Scientist: The target is integration host factor subunit alpha from Thermodesulfobacteriota: MTVTKKDLALYLHENLGFSVRSMGQVVDKLFEEMKLALERGEKVKIVKFGQFTPYKRPTRKGVNPKDGAPILIEGKKTVVFYPSSTLKKLINEE

The starting minibinder is: DHHNLSEKERKEVAEEAISHLITLAELLREIRKARKKGDEEAVKNLIKSFKKEMKKLMEVLSKLVDDDVVEDLAEDFEELLQ

Modelled complex:
Amino acid sequence: MTVTKKDLALYLHENLGFSVRSMGQVVDKLFEEMKLALERGEKVKIVKFGQFTPYKRPTRKGVNPKDGAPILIEGKKTVVFYPSSTLKKLINEE
Amino acid sequence: DHHNLSEKERKEVAEEAISHLITLAELLREIRKARKKGDEEAVKNLIKSFKKEMKKLMEVLSKLVDDDVVEDLAEDFEELLQ
């Protein structure tokens, strides 16, 4: 099951009382700014939640499958999430 | 109104807004716990903190989203306080 931005807006409406339409626009904008920052290679840190860090895996050696020649395989870009200590405590709460 | 922020500033504002929303969610959870326990003094103090945090959120969002969205949220907030 995947939590969507619409599910977040509904949660905020039910718990904070904001209109779903207005809160949906806020949620959309917040995620857009986070996405753009990560695309630029910038870290996104959210206090009490964690840090999203852009990362490029190291280049490694491989072989050309057509002729067996040595080649370099450039690592793909990804994003790594590091939870805060606050979040780790929360998910382990009894 | 005027939203002429740099890309870095927009990121920082978004990070701040999310942190305020997390704090508001925590405060709402604590209010529910205090009400369930019948601790009216704790409820009163937590509501004060909630209002203060909401004001900070509105200030931050005014930098990032259109004024009409902020106005809608401010109206919702006043309605919630009634």
């Amino acid at each position: 099951m995947t939590v969507t931005k619409k599910d977040l807006a509904l949660y905020l409406h039910e718990n904070l009382g904001f209109s779903v339409r207005s809160m949906g626009q806020v949620v959309d904008k917040l995620f857009e700014e986070m996405k753009l920052a990560l695309e630029r290679g910038e870290k996104v840190k959210i206090v009490k939640f964690g840090q999203f860090t852009p990362y490029k895996r190291p280049t490694r050696k491989g072989v050309n499958p057509k002729d067996g020649a040595p080649i370099l395989i450039e690592g793909k870009k990804t994003v790594v999430f590091y939870p805060s200590s606050t979040l780790k405590k929360l998910i382990n709460e009894e | 109104d005027h939203h002429n922020l740099s890309e870095k500033e927009r990121k920082e504002v978004a990070e701040e807004a999310i942190s305020h929303l997390i704090t508001l969610a925590e405060l709402l959870r604590e209010i529910r716990k205090a009400r369930k326990k019948g601790d009216e003094e704790a409820v009163k103090n937590l509501i004060k903190s909630f209002k203060k945090e909401m004001k900070k959120l509105m200030e931050v969002l005014s930098k990032l989203v259109d004024d009409d969205v902020v106005e809608d949220l401010a109206e919702d907030f006043e309605e919630l306080l009634q």

How does it sit?

Colleague: Its first helix lies against target L30, M34, V44 and I46, flanked by salt bridges. The other two helices reach target L16, F18, S22 and V26. Every structure and outcome here comes from computation, with nothing measured.

Scientist: Substitutions are in the binder, each variant compared with the parent, the best design so far. What about L to A at position 28, where the leucine rests against target N15?

Colleague: It comes out ahead in the prediction and becomes the parent. A28 only grazes target N15, while binder L24 gains target L16, though some contacts elsewhere fade. Removing bulk beside a polar residue may let the helix settle.

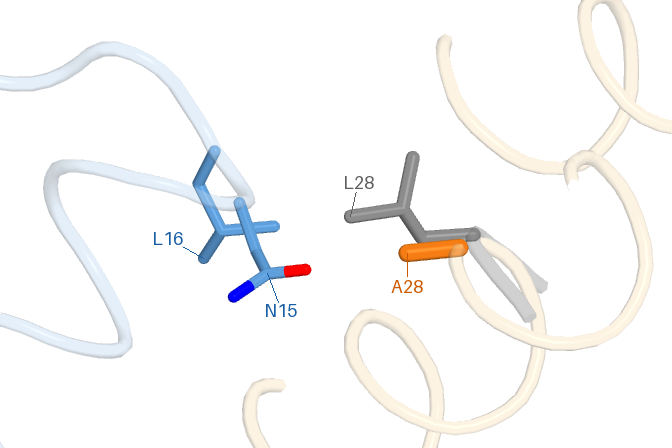
L to A at position 28 near target N15 and L16, with the old side chain gray, the new one orange and target residues blue. The close-ups each come from a single predicted structure, whose polar contacts are dashed; the description keeps to bonds found in a majority of the models.

Scientist: A to V at position 17, with E to L at 26? The alanine brushes target L30, and the glutamate pairs with target K48.

Colleague: The prediction is essentially unchanged, so the parent stays. V17 packs against target L30, but L26 cannot form the salt bridge. Gain and loss may cancel.

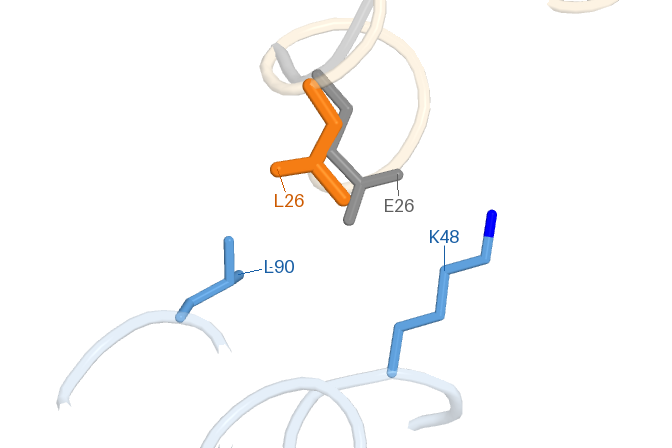
E to L at position 26, with target K48 and L90.

Scientist: E to P at position 7, with L to V at 73? The glutamate forms a salt bridge with target R40, and the leucine contacts target F18 and S22.

Colleague: The calculation disfavors the pair. P7 keeps a backbone hydrogen bond to target R40 but loses the charge pairing, and the shorter V73 loses target S22. Either could be responsible.

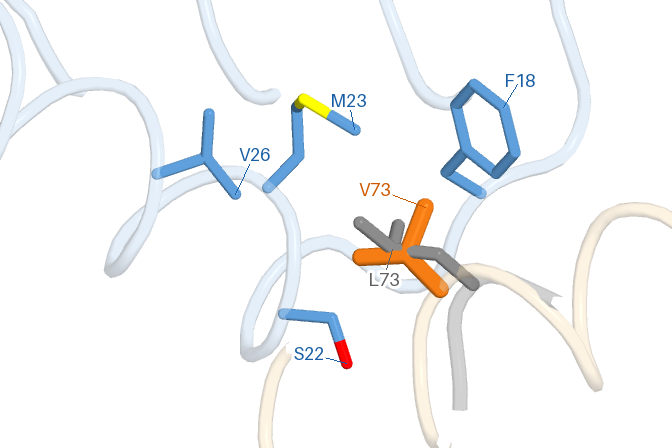
L to V at position 73, with target F18, S22, M23 and V26.

Scientist: M to K at position 54, with D to E at 72? The methionine lies against target L16 and F18, and the aspartate hardly reaches target S22.

Colleague: This variant is predicted to strengthen binding and is the new parent. K54 only skims target F18, while E72 hydrogen-bonds to target S19 and S22. Glutamate's extra reach plausibly suits those hydroxyls, though neither substitution is isolated.

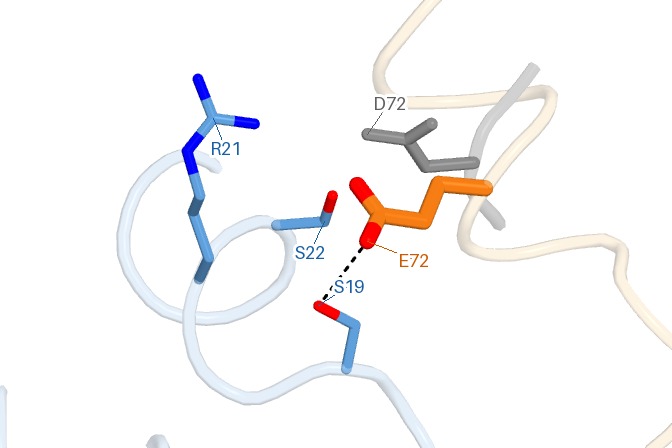
D to E at position 72, with target S19, R21 and S22.

Scientist: L to Y at position 46, with E to Q at 75? Neither has a lasting target contact.

Colleague: They are predicted to be tolerated, without gain, and are not kept. The replacements also stay clear of the target.

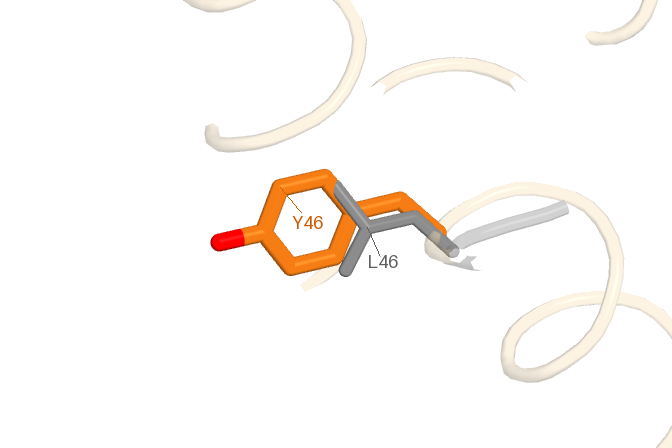
L to Y at position 46, with no target residue near enough to draw.

Scientist: D to T at position 76? In this parent, that loop aspartate has no consistent target partner.

Colleague: It comes out behind in the prediction. T76 reaches target F18 and V20, and binder L73 loses target S22. With packing also gained elsewhere, the contacts don't explain the setback.

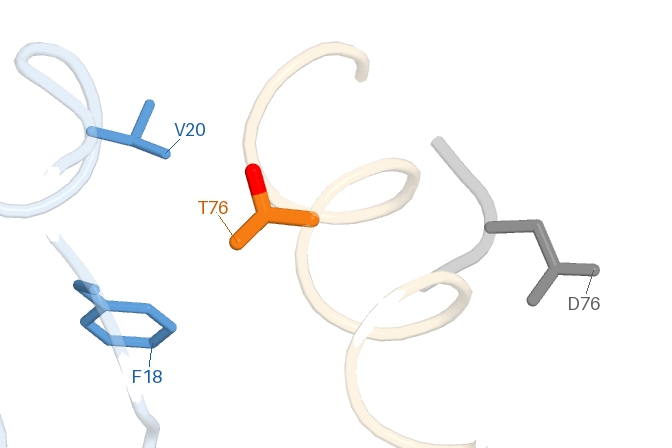
D to T at position 76 near target F18 and V20, with the old binder overlaid on the new pose.

Scientist: E to R at position 15, L to F at 24, R to T at 32 and L to K at 73? E15 and R32 hydrogen-bond to the backbone of target K45 and N15, respectively. L24 contacts target L16 and F18, and L73 target F18, S22 and M23.

Colleague: The set is predicted to be severely damaging, and no reliable binding arrangement emerges. Losing polar anchors or putting a charge against a hydrophobic patch could contribute, but the effects cannot be separated.

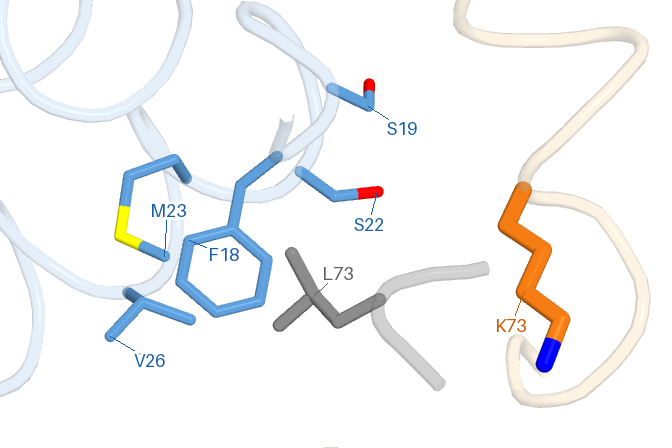
L to K at position 73 near target F18, S19, S22, M23 and V26, with the variant overlaid on the earlier design's pose.

Scientist: I to F at position 18, together with D to T at 76? The isoleucine nestles against target L30, M34 and I46, while the aspartate has no firm contact.

Colleague: The calculation strongly disfavors this. Binder F18 additionally reaches target L8, L12 and F31, and T76 meets target V20. However, binder E72 loses its hydrogen bond to target S22, and binder R10 approaches the like-charged target K29. The ring may shift the pose here, compounding the threonine's cost.

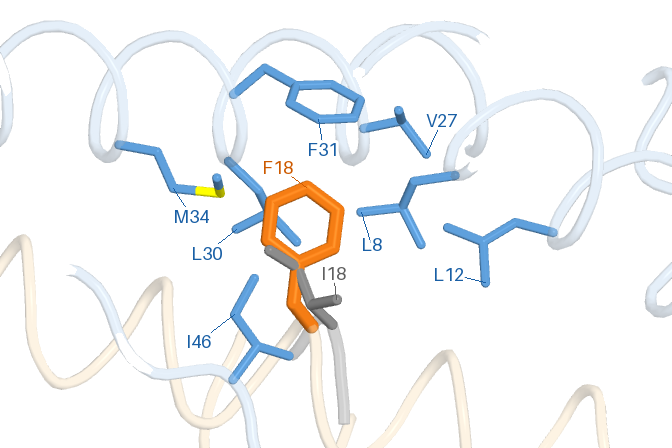
I to F at position 18, with target L8, L12, V27, L30, F31, M34 and I46.

Scientist: What about E to P at position 7 alone, where the glutamate pairs with target R40?

Colleague: It comes out level, and the parent stands. The backbone hydrogen bond and packing survive, and binder E72 gains a salt bridge with target R21. The original charge pair seems dispensable, which points to V73 in the earlier setback, although that parent differed.

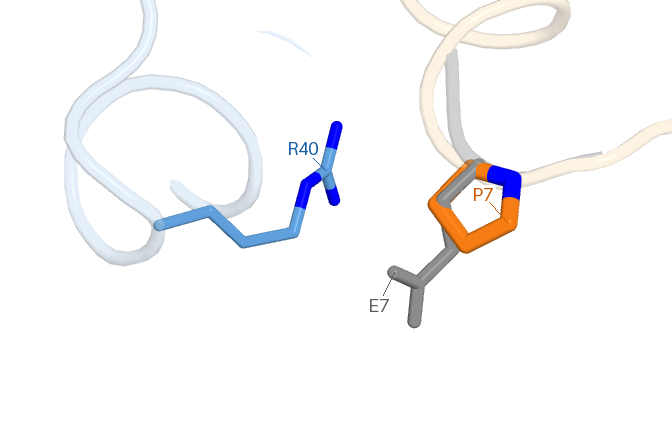
E to P at position 7, with target R40.

Scientist: K to L at position 54, with E to P at 72? The lysine grazes target F18, and the glutamate bonds to target S19 and S22.

Colleague: This is predicted to weaken binding. L54 finds no stable contact, and P72 scarcely touches target S22. Proline cannot replace those side-chain hydrogen bonds and may distort the helix, although L54 could share the blame.

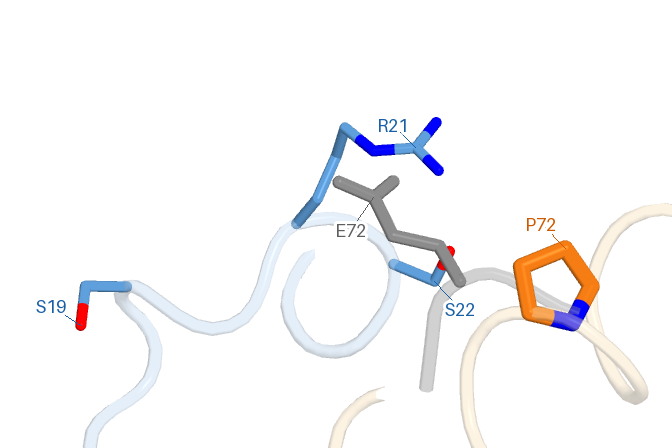
E to P at position 72, with target S19, R21 and S22.

Scientist: D to E at position 68, where the aspartate has no regular target contact?

Colleague: The calculation shows no real difference, so it is dropped. E68 keeps the charge, and its extra length finds no partner.

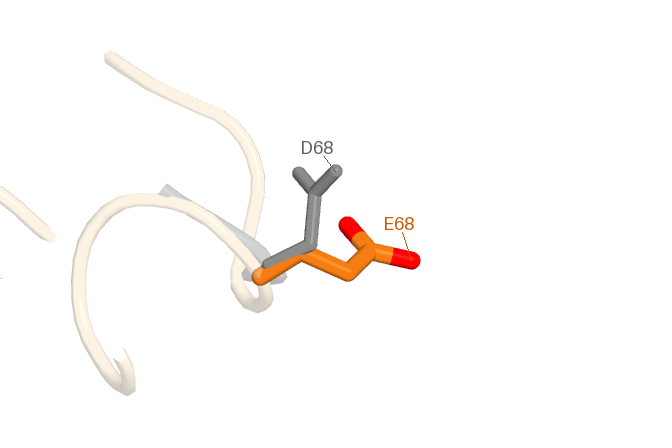
D to E at position 68, with no target residue within drawing range.

Scientist: E to A at position 7, A to G at 25, F to T at 50 and L to A at 64? E7 pairs with target R40, and F50 rests on target L16. A25 brushes target Y11 and L16, and L64 target K29 and L30.

Colleague: That variant falls far behind in the prediction. A7 retains only the backbone bond to target R40, and the others make glancing contacts. Smaller side chains probably thin the packing, and glycine may loosen the helix, but no single cause stands out.

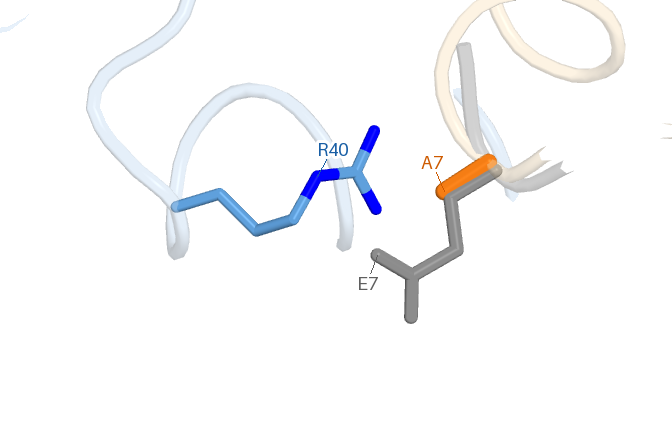
E to A at position 7, with target R40.

Scientist: L to Q at position 24, with R to E at 32? The leucine covers target L16 and F18, and the arginine bonds to the backbone of target N15.

Colleague: They are predicted to weaken binding greatly. Q24 keeps target L16 but loses F18, and E32 disengages. A polar amide likely suits that greasy patch poorly, and glutamate cannot donate arginine's hydrogen bond. Either or both may matter.

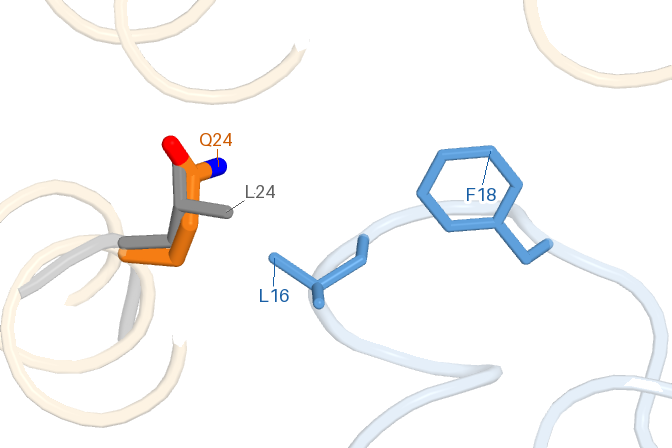
L to Q at position 24, with target L16 and F18.

Scientist: E to P at position 7, L to I at 73, D to T at 76 and F to R at 77? E7 pairs with target R40, L73 contacts target F18, S22 and M23, D76 has no steady partner, and F77 leans on target F18.

Colleague: The combination is predicted to be advantageous and becomes the parent. P7 still holds target R40, I73 contacts target F18 and M23, T76 meets target G17 and F18, and R77 lets go. Binder D68 and E72 both pair with target R21, and binder L81 reaches target L16. This end may reseat more favorably. Since T76 was disfavored alone, context seems to matter.

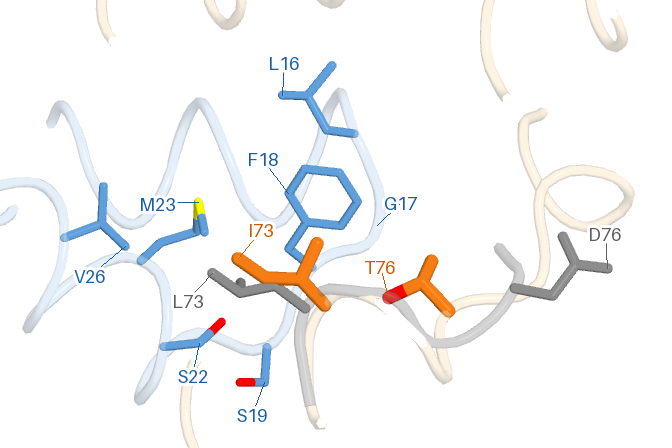
L to I at position 73 and D to T at 76, with target L16, G17, F18, S19, S22, M23 and V26.

Scientist: I to F at position 18, with K to Y at 63? The isoleucine sits against target L30, M34 and I46, and the lysine has no lasting contact.

Colleague: These are predicted to be tolerated, but are not carried forward. Binder F18 adds target F31, and Y63 stays uninvolved. The ring apparently fits in this background, without evident benefit.

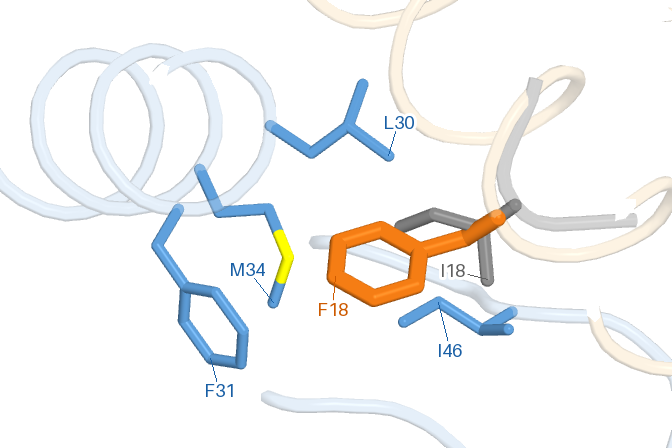
I to F at position 18, with target L30, F31, M34 and I46.

Scientist: T to G at position 76, where the threonine touches target G17 and F18?

Colleague: The prediction hardly moves, and the parent remains. G76 loses those contacts, but binder E78 picks them up, so the loop can probably compensate.

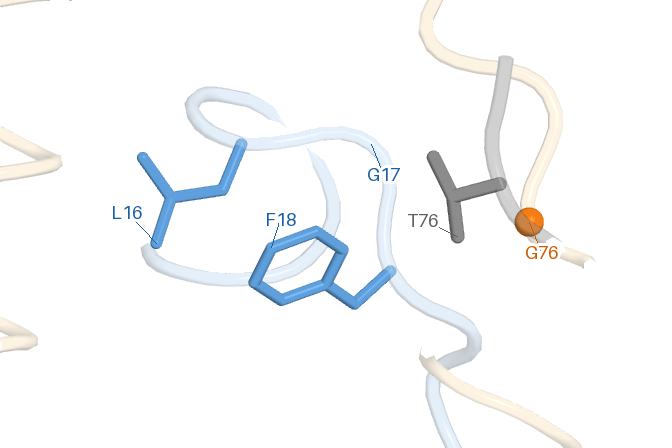
T to G at position 76, with target L16, G17 and F18.

Scientist: A to Y at position 25, R to Y at 32, D to K at 68 and T to V at 76? A25 grazes target Y11 and L16, R32 bonds to target N15, D68 pairs with target R21, and T76 touches target G17 and F18.

Colleague: The calculation heavily disfavors them. Y25 meets target N15 and V76 keeps threonine's contacts, but Y32 and K68 disengage. Losing the hydrogen bond and reversing a charge near target R21 are plausible causes, neither isolated.

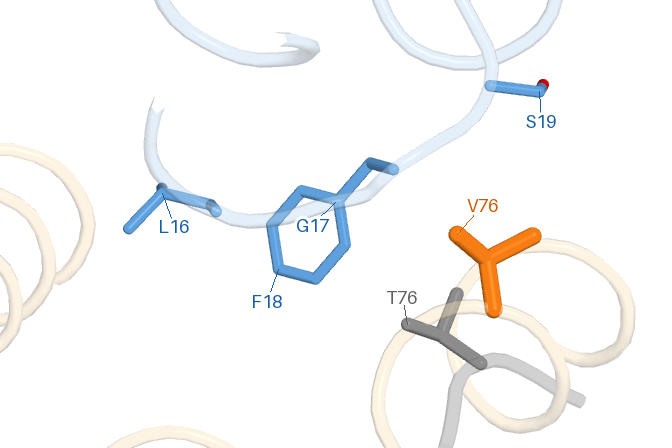
T to V at position 76, with target L16, G17, F18 and S19.

Scientist: Which design is best overall?

Colleague: The parent carrying P7, A28, K54, E72, I73, T76 and R77. It comes out far ahead of the start in the prediction, with a confidently modelled interface: DHHNLSPKERKEVAEEAISHLITLAELAREIRKARKKGDEEAVKNLIKSFKKEKKKLMEVLSKLVDDDVVEEIAETREELLQ

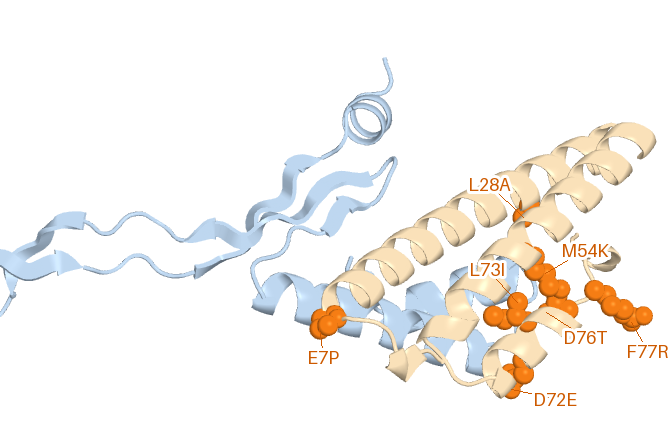
The final complex, with the target pale blue, the binder pale orange and side chains that differ from the start as orange spheres.

Scientist: So what does this target want?

Colleague: The predictions favor hydrophobic cover on two patches: binder I18 against target L30, M34 and I46, and binder L24, F50 and I73 around target L16, F18 and M23. Around these, they favor acidic residues at binder 68 and 72 facing target R21, with E72 also reaching target S19, and a small residue at binder 28. The best design also keeps binder E15 and R32 bonded to the target backbone. Binder 7 tolerates proline, while the effect at binder 76 depends on context.

Avoid polar or shortened replacements at binder 24, 50 and 73, proline at 72, and loss of R32, remembering that these appear only in combined substitutions. Extra contacts alone do not guarantee stronger predicted binding.